# Designing a small helical binder for a DUF4364 protein

The target is a DUF4364 domain-containing protein from the bacterium Peptoniphilus, and the sequence used here may be only one domain of it. The site poses a mixed chemical problem. Greasy residues such as Ile6, Leu9, Leu14, Phe59, Leu80 and Phe81 invite hydrophobic contact, but Lys13, Glu53, Asp73 and Glu79 sit among them, and a charge buried without a partner is costly. A binder has to cover the grease and still answer the charges.

Every structure and every ranking below comes from computation; nothing here has been measured at a bench.

Target sequence: METLNISELAQNKLILLFIIKGADNLFTEEELTSFILEREILNFFLFKQYISELLESNFIIFDSKNNYHITEDGKNALELFIENIPVEIKDKIIPSIMLFKRNKTSEKSVLSSYYKDEFERFFVNLTLKESENDILNLTLEVPNEDYAKSICENFKNNPDDFYLNIINYFD

The starting binder has 67 residues and meets the target through its first two helices. Phe38, on helix 2, reaches Lys13, Leu14, Phe59 and Ala77 of the target, while Phe20, on helix 1, lies against Phe81. Around them, Asp45 and Arg48 pair with the target's Lys13 and Glu53.

Starting binder: MSEERKEEILKELEELAEEFKKKAGKSDEKVKAAAIIFFKLILADILRDFSPEEAEEIYEKIQKALQ

Predicted complex (target, then binder):
């Protein structure tokens, strides 16, 4: 087995910090492992070695929810050397990070409800948040309670598709 | 490990140390401290492949480059 060159070794540690920070510290151990291996960013042995080193050096920690967190030291190192990660690699990884965040937060920040007003009209409220930011906040009048229930359930089950369909409709 | 590969590794370390020094010298003390710890982490990984004597020599050369 050939020894990794220094430039690649440094990049791989920075890439791990980039991914953990970019995902807003939402990765559990299992999720980060799957993310790295499915995309073939590192093999399992190297991934475990580098994560252990980052933990020992206090560049990352585990929080009480079993999530990886980048520390201030980790952010400072990453910020200083972010340009040492090739743009091609960042561009390849960013869409995957954004998808992970949306999937992770959509289960947590998807709100749907309906109500009947004093005139017997039904309305749905649909809210999609990422972290603490509203991505979609929509109120619609619907024909009846059955429609309201169906729309709320469909939104809960497929919030990203709903959002993208709205965006794409006006493309 | 061949002497050619050792020299290549040392050259890359010196280049990385120079880049590190250049960027860290423009940063506040907290960023400098984090960057030094990060560089030492990289250095420790690389020095595992060297004899203790070679590792100490390389470490001292690179510490001078970081000043």
């Amino acid at each position: 087995m050939e020894t990794l060159n220094i430039s690649e070794l440094a990049q791989n540690k920075l890439i791990l910090l980039f991914i953990i920070k970019g995902a807003d510290n939402l990765f559990t151990e299992e999720e980060l492992t799957s993310f790295i291996l499915e995309r073939e960013i590192l093999n399992f042995f190297l991934f475990k070695q580098y994560i252990s080193e980052l933990l020992e050096s206090n560049f990352i920690i585990f929080d009480s929810k079993n999530n990886y967190h980048i520390t201030e030291d980790g952010k400072n190192a990453l910020e200083l050397f972010i340009e040492n990660i090739p743009v091609e690699i960042k561009d390849k990884i960013i869409p995957s990070i954004m998808l992970f965040k949306r999937n992770k937060t959509s289960e947590k920040s998807v709100l749907s409800s309906y109500y009947k007003d004093e005139f017997e009209r039904f309305f749905v409220n649909l809210t999609l948040k990422e972290s603490e930011n509203d991505i979609l906040n929509l109120t619609l009048e619907v024909p009846n309670e059955d429609y309201a229930k169906s729309i709320c359930e469909n939104f809960k089950n497929n919030p990203d598709d709903f959002y993208l369909n709205i965006i794409n409709y006006f493309d | 490990m061949s002497e050619e590969r050792k020299e290549e590794i040392l050259k890359e370390l010196e280049e990385l140390a120079e880049e590190f020094k250049k960027k860290a010298g423009k940063s506040d003390e907290k960023v400098k401290a984090a960057a030094i710890i990060f560089f030492k982490l990289i250095l420790a990984d690389i020095l595992r492949d060297f004899s203790p004597e070679e590792a100490e020599e390389i470490y001292e050369k690179i510490q001078k480059a970081l000043q």

Each step mutates the incumbent, the best design so far, and a variant replaces it only by ranking higher on predicted binding.

## Step 1: alanine 35 to glycine, leucine 41 to histidine

Both positions are on helix 2. Ala35 rests against the target's Phe81, and Leu41 lies over Lys13, Glu53 and Phe59. The double mutant ranks higher and becomes the incumbent. His41 now hydrogen-bonds to Lys13 and Ser57, while Gly35 keeps only faint contact with Leu80 and Phe81. A polar ring plausibly suits this polar corner better than leucine does, though the two mutations were not separated.

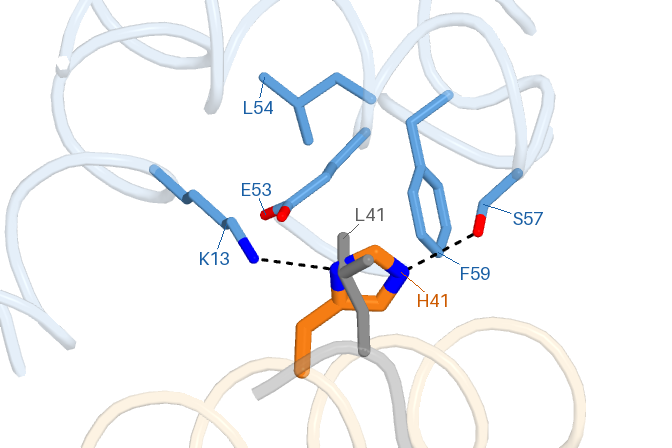
Leucine 41 to histidine in the binder, with the old side chain in gray, the new one in orange and the target's Lys13, Glu53, Leu54, Ser57 and Phe59 in blue. Dashes in these pictures mark polar contacts in a single prediction; the text counts only contacts that most of the models share.

## Step 2: alanine 24 to isoleucine, isoleucine 37 to leucine

Ala24, on helix 1, only grazes the target's Leu80. Ile37, on helix 2, sits against Phe59. With both changed, the design ranks lower, and the incumbent stays. Leu37 keeps Phe59 and also meets Asp73, while Ile24 does no more than alanine did. Setting a greasy side chain against an acid may be part of the cost, but the pair was tested together.

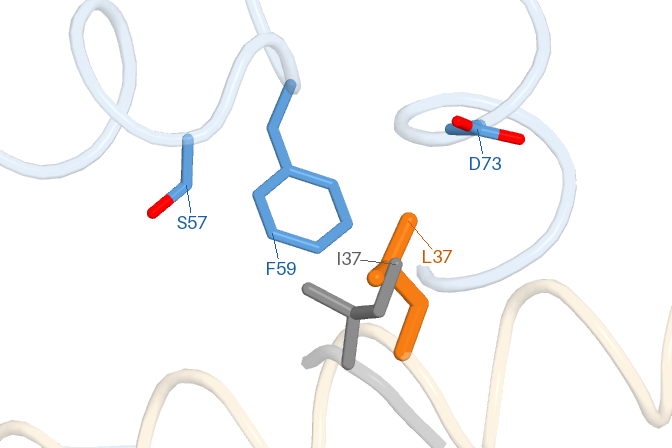
Isoleucine 37 to leucine in the binder, near the target's Ser57, Phe59 and Asp73.

## Step 3: aspartate 45 to glutamate, leucine 47 to glutamine

Asp45 forms a salt bridge with the target's Lys13 and touches Tyr50, but it also lies near Glu53, a like charge. Leu47 has no lasting contact with the target. This variant ranks far lower and is dropped. The prediction no longer settles on a reliable placement for the binder, so there are no new contacts to interpret and no way to divide the blame.

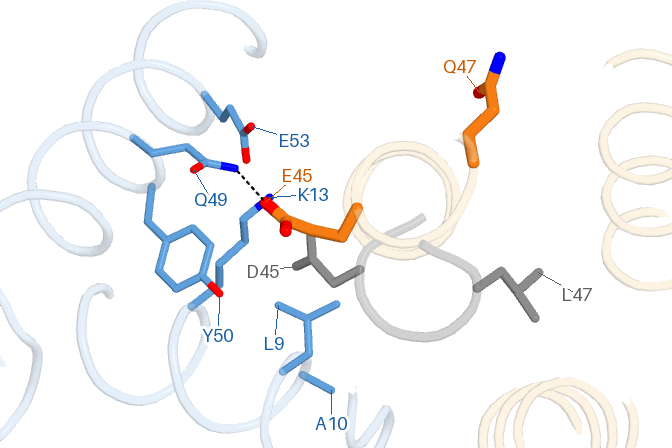
Aspartate 45 to glutamate and leucine 47 to glutamine in the binder, with the target's Leu9, Ala10, Lys13, Gln49, Tyr50 and Glu53.

## Step 4: glutamate 15 to glutamine, leucine 16 to methionine, phenylalanine 39 to isoleucine

On helix 1, Glu15 brushes the target's Leu4 and Leu16 covers Ile6 and Phe81. On helix 2, Phe39 also leans on Phe81. The triple mutant ranks lower, leaving the incumbent in place. Ile39 still reaches Phe81, but Met16 has only slight contact with Ile6 and Ala10. The thinner hydrophobic cover at position 16 is a reasonable suspect, not an isolated cause.

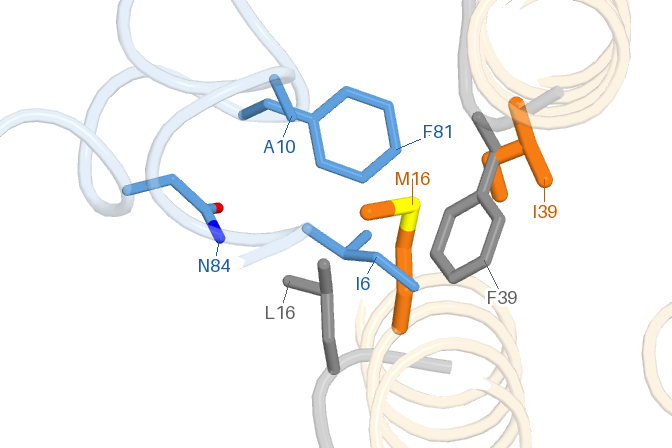
Leucine 16 to methionine and phenylalanine 39 to isoleucine in the binder, around the target's Ile6, Ala10, Phe81 and Asn84.

## Step 5: alanine 34 to glycine, aspartate 45 to glutamate, isoleucine 46 to valine

All three positions are on helix 2. Ala34 touches the target's Asp73, Asp45 bridges to Lys13, and Ile46 covers Ile6 and Ala10. Together the mutations rank higher, and all three are carried forward. The contacts do not clearly say why: Glu45 loses the salt bridge and lies against like-charged Glu53, and Val46 keeps only Ile6. Elsewhere, Lys23 regains a hydrogen bond to Asn84, and the backbone of Lys30 makes one to Asn76. Since glutamate 45 is tolerated here, glutamine 47 looks the likelier problem in step 3.

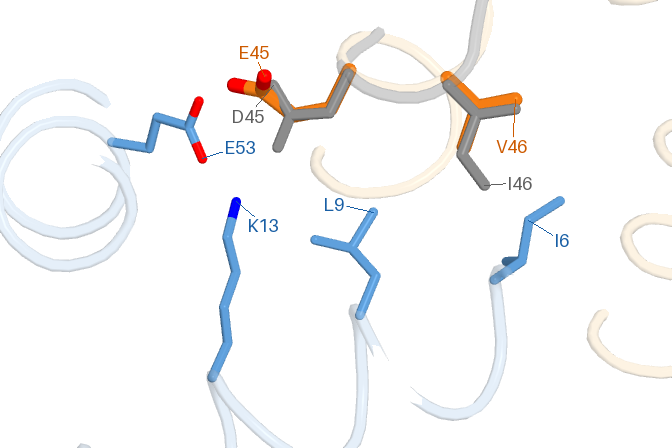
Aspartate 45 to glutamate and isoleucine 46 to valine, with the old binder laid onto the new pose beside the target's Ile6, Leu9, Lys13 and Glu53.

## Step 6: glutamate 12 to leucine

Glu12, on helix 1, touches the target's Asn5 and Ile6, and its side chain hydrogen-bonds to the backbone of Ile6. Replacing it with leucine ranks far lower, so Glu12 stays. Leu12 still covers Ile6, but the hydrogen bond and the Asn5 contact are gone. Grease alone apparently cannot stand in for a polar group here.

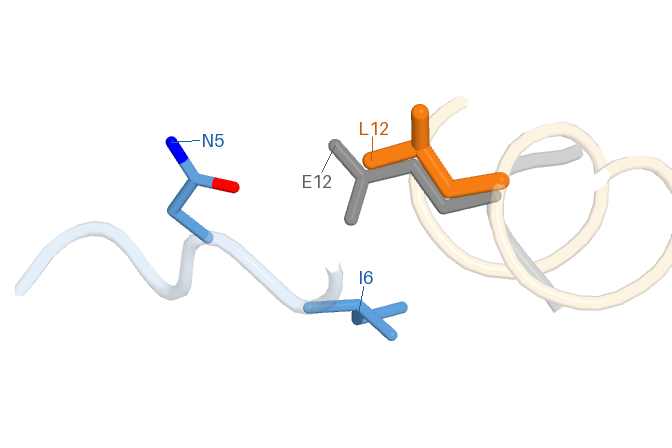
Glutamate 12 to leucine in the binder, next to the target's Asn5 and Ile6.

## Step 7: phenylalanine 38 to isoleucine

Phe38 is the broadest hydrophobic contact in the incumbent, touching the target's Ala10, Lys13, Leu14, Phe59, Ala77 and Phe81. The isoleucine variant ranks far lower and is discarded. Its predicted placement is too uncertain to read contacts from. As the only change, it suggests that the large aromatic ring matters and that a smaller aliphatic group cannot fill its place.

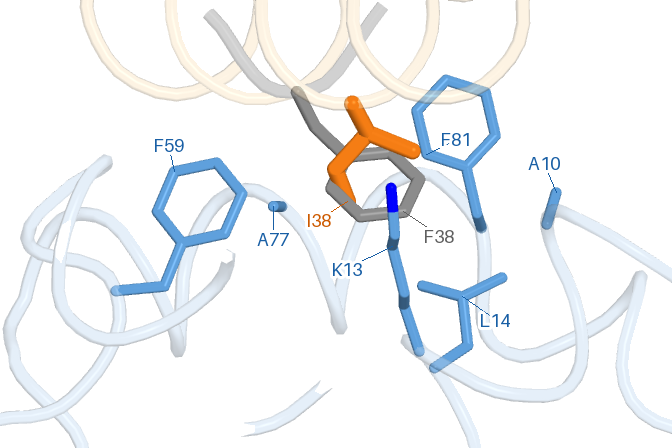
Phenylalanine 38 to isoleucine in the binder, among the target's Ala10, Lys13, Leu14, Phe59, Ala77 and Phe81.

## Step 8: glutamate 19 to histidine, lysine 23 to valine, histidine 41 to asparagine

Glu19 and Lys23, on helix 1, both hydrogen-bond to the target's Asn84, and Lys23 also lies along Leu80. His41 bonds to Lys13 and Ser57 and covers Glu53 and Phe59. The triple mutant ranks far lower, and the incumbent holds. His19 and Asn41 keep their hydrogen bonds, but Asn41 covers less of the target and Val23 can offer Asn84 no polar partner. Any of the three could contribute.

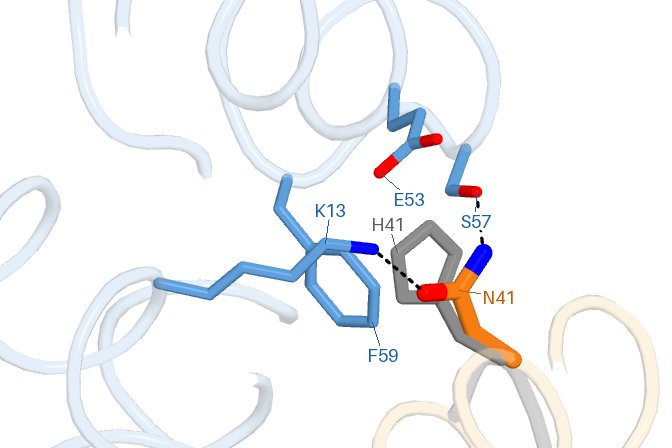
Histidine 41 to asparagine in the binder, facing the target's Lys13, Glu53, Ser57 and Phe59.

## Step 9: lysine 23 to threonine

This mutation tests position 23 alone, where lysine covers the target's Leu80 and hydrogen-bonds to Asn84. Threonine ranks lower, and lysine is kept. Thr23 still touches Leu80 but loses Asn84. The shorter side chain probably gives up a useful polar contact, which would also fit valine's presence in the poor variant of step 8.

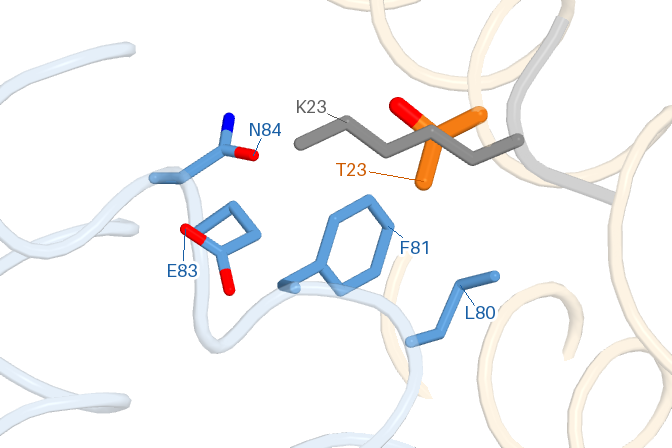
Lysine 23 to threonine in the binder, near the target's Leu80, Phe81, Glu83 and Asn84.

## Step 10: alanine 24 to leucine, valine 31 to tryptophan

Ala24 has marginal contact with the target's Leu80, and Val31, at the start of helix 2, covers Glu79 and Leu80. Enlarging both ranks far lower, so neither is retained. Trp31 actually adds a contact with Asn76, and Leu24 gains nothing over alanine. The contact list does not explain the drop; crowding by the added bulk is one possibility.

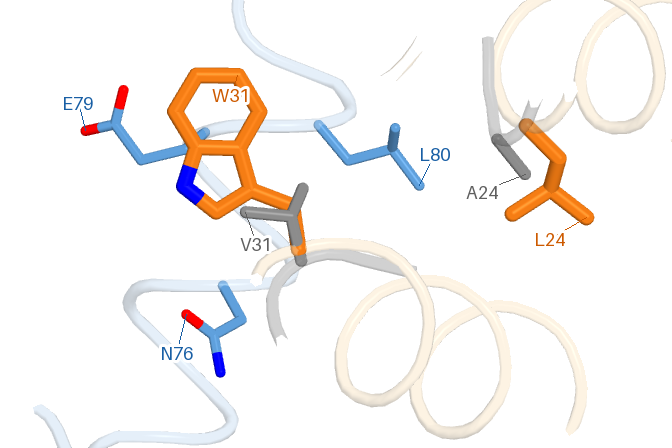
Valine 31 to tryptophan and alanine 24 to leucine in the binder, with the target's Asn76, Glu79 and Leu80.

## Step 11: isoleucine 37 to lysine

Position 37 returns, this time alone, with isoleucine again resting on the target's Phe59. Lysine ranks higher and joins the incumbent. Lys37 keeps the Phe59 contact, forms a salt bridge with Asp73 and hydrogen-bonds to the backbone of Ser57. A positive charge answering a nearby acid is the likely advantage, and one that leucine could not offer in step 2.

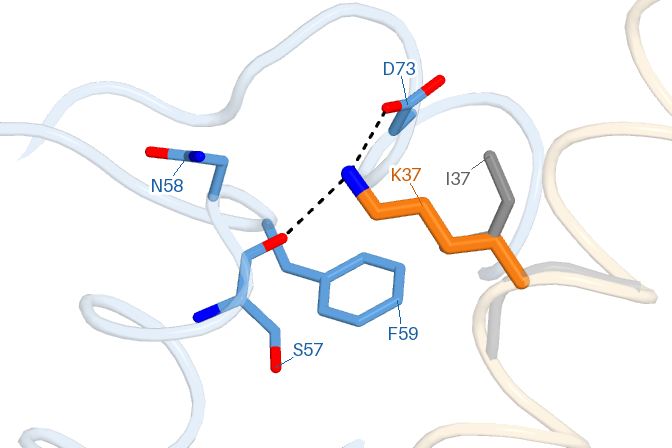
Isoleucine 37 to lysine in the binder, beside the target's Ser57, Asn58, Phe59 and Asp73.

## Step 12: glutamate 12 to glutamine, tyrosine 59 to glutamate

Glu12 still bonds to the backbone of the target's Ile6 and touches Asn5. Tyr59, on helix 3, has no stable contact with the target. The pair ranks higher, and both mutations are carried forward. Gln12 hydrogen-bonds to the backbone of Leu4 as well as Ile6, so a neutral polar group seems well suited here. Glu59 remains away from the target, and its share of the result is unknown.

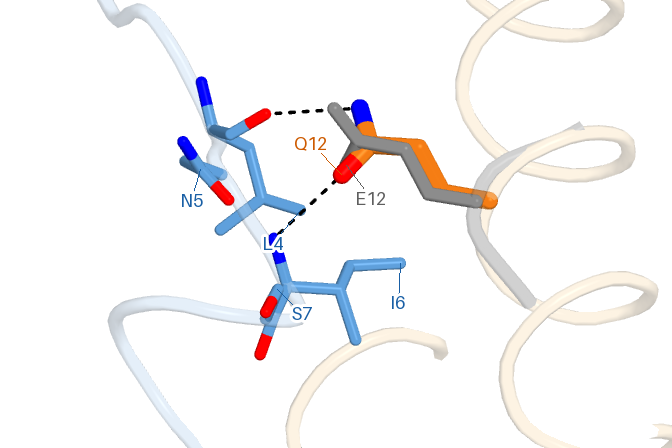
Glutamate 12 to glutamine in the binder, alongside the target's Leu4, Asn5, Ile6 and Ser7.

## Step 13: glutamate 14 to glutamine, glutamate 19 to glutamine

Both residues are on helix 1. Glu14 has no firm contact with the target, while Glu19 hydrogen-bonds to Asn84. The double mutant ranks level with the incumbent, which is kept. Gln19 preserves the bond to Asn84, so the negative charge itself appears to matter little.

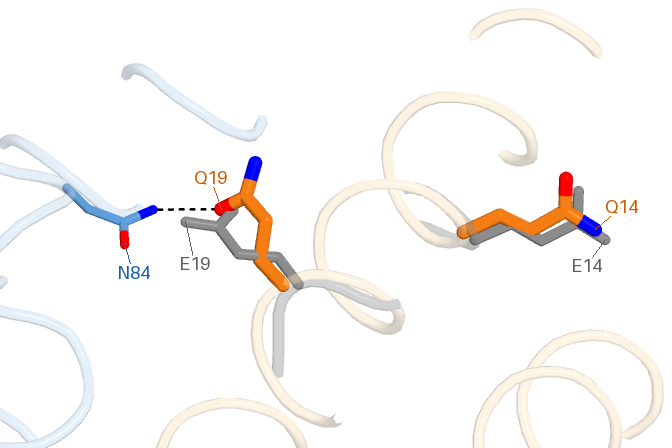
Glutamate 19 to glutamine and glutamate 14 to glutamine in the binder, with the target's Asn84.

## Step 14: phenylalanine 20 to isoleucine, isoleucine 42 to valine, glutamate 45 to lysine

Phe20 covers the target's Leu80 and Phe81, Ile42 covers Leu9 and Ala10, and Glu45 sits near the like charges of Glu53 and Glu56. Changing all three ranks lower, and the incumbent remains. Lys45 gains a salt bridge with Glu56, yet Ile20 loses Leu80 and Val42 loses Ala10. The trimmed hydrophobic contacts may outweigh the new charge pair.

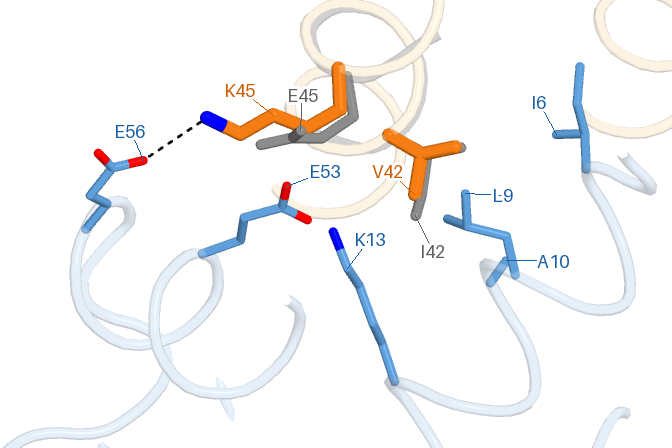
Glutamate 45 to lysine and isoleucine 42 to valine in the binder, around the target's Ile6, Leu9, Ala10, Lys13, Glu53 and Glu56.

## Step 15: glutamate 19 to glutamine, arginine 48 to lysine

Glu19 bonds to the target's Asn84, and Arg48, on helix 2, forms a salt bridge with Glu53. This pair ranks about equal to the incumbent and does not replace it. Gln19 keeps its bond, but Lys48 loses Glu53, and Lys23 loses its hydrogen bond to Asn84. The Arg48 salt bridge therefore seems to add little, and the Lys23 bond may not be the whole story at position 23.

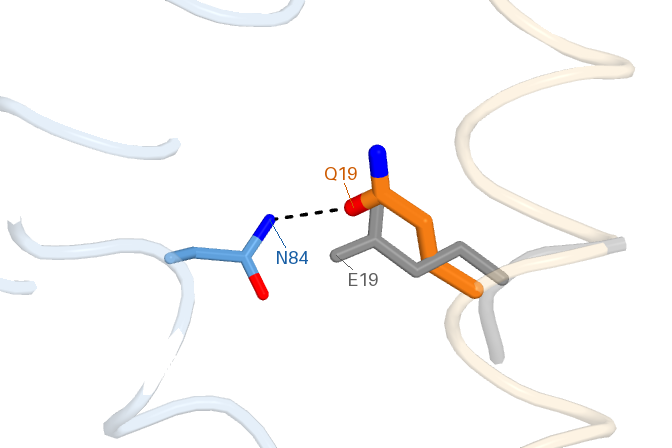
Glutamate 19 to glutamine in the binder, close to the target's Asn84.

## Step 16: isoleucine 9 to alanine, glutamate 14 to glutamine

Ile9, near the start of helix 1, covers the target's Leu4, while Glu14 again lacks a firm contact. The variant ranks on a par with the incumbent, which stays unchanged. Ala9 has only light contact with Leu4 and Ile6, and Val46 loses Leu4 too. This edge of the hydrophobic surface appears to contribute little.

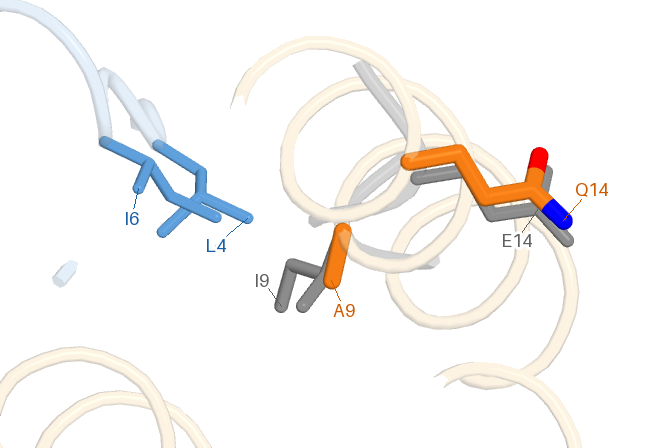
Isoleucine 9 to alanine and glutamate 14 to glutamine in the binder, near the target's Leu4 and Ile6.

## The final design

The best design is the one from step 12, which ranks far higher than the start. It carries glutamine 12, glycine 34, glycine 35, lysine 37, histidine 41, glutamate 45, valine 46 and glutamate 59.

Final binder: MSEERKEEILKQLEELAEEFKKKAGKSDEKVKAGGIKFFKHILAEVLRDFSPEEAEEIEEKIQKALQ

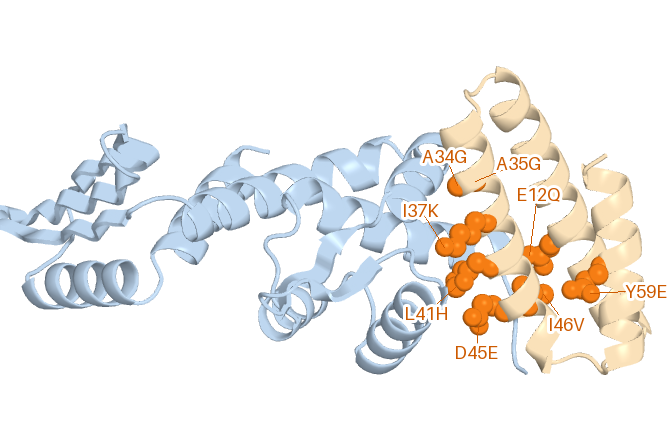
The whole final complex, with the target in pale blue, the binder in pale orange and the side chains that differ from the start as orange spheres.

## What this target wants from a binder

The predictions favor a greasy core with polar contacts placed around it. Position 38 needs phenylalanine's broad aromatic surface. Positions 20 and 42 probably need their full-sized hydrophobic side chains, though they were trimmed only together and alongside a charge change.

Around that core, position 37 favors lysine, which can pair with the target's Asp73 and still cover Phe59. Position 12 needs a polar side chain that can bond to the target's backbone near Ile6; glutamine looks best, although it arrived with a change at position 59. Lysine is preferred at 23, and histidine looks promising at 41, though it was never tested alone. Position 19 accepts glutamate or glutamine.

What to avoid is leucine at 12, a smaller aliphatic at 38 and a short side chain at 23. Added bulk at 24 and 31 also looks unwise, though those tests were combined. Position 45 remains unsettled, since its changes always came with others. Positions 9, 14 and 48 tolerate the substitutions tried, leaving room to adjust them for other reasons.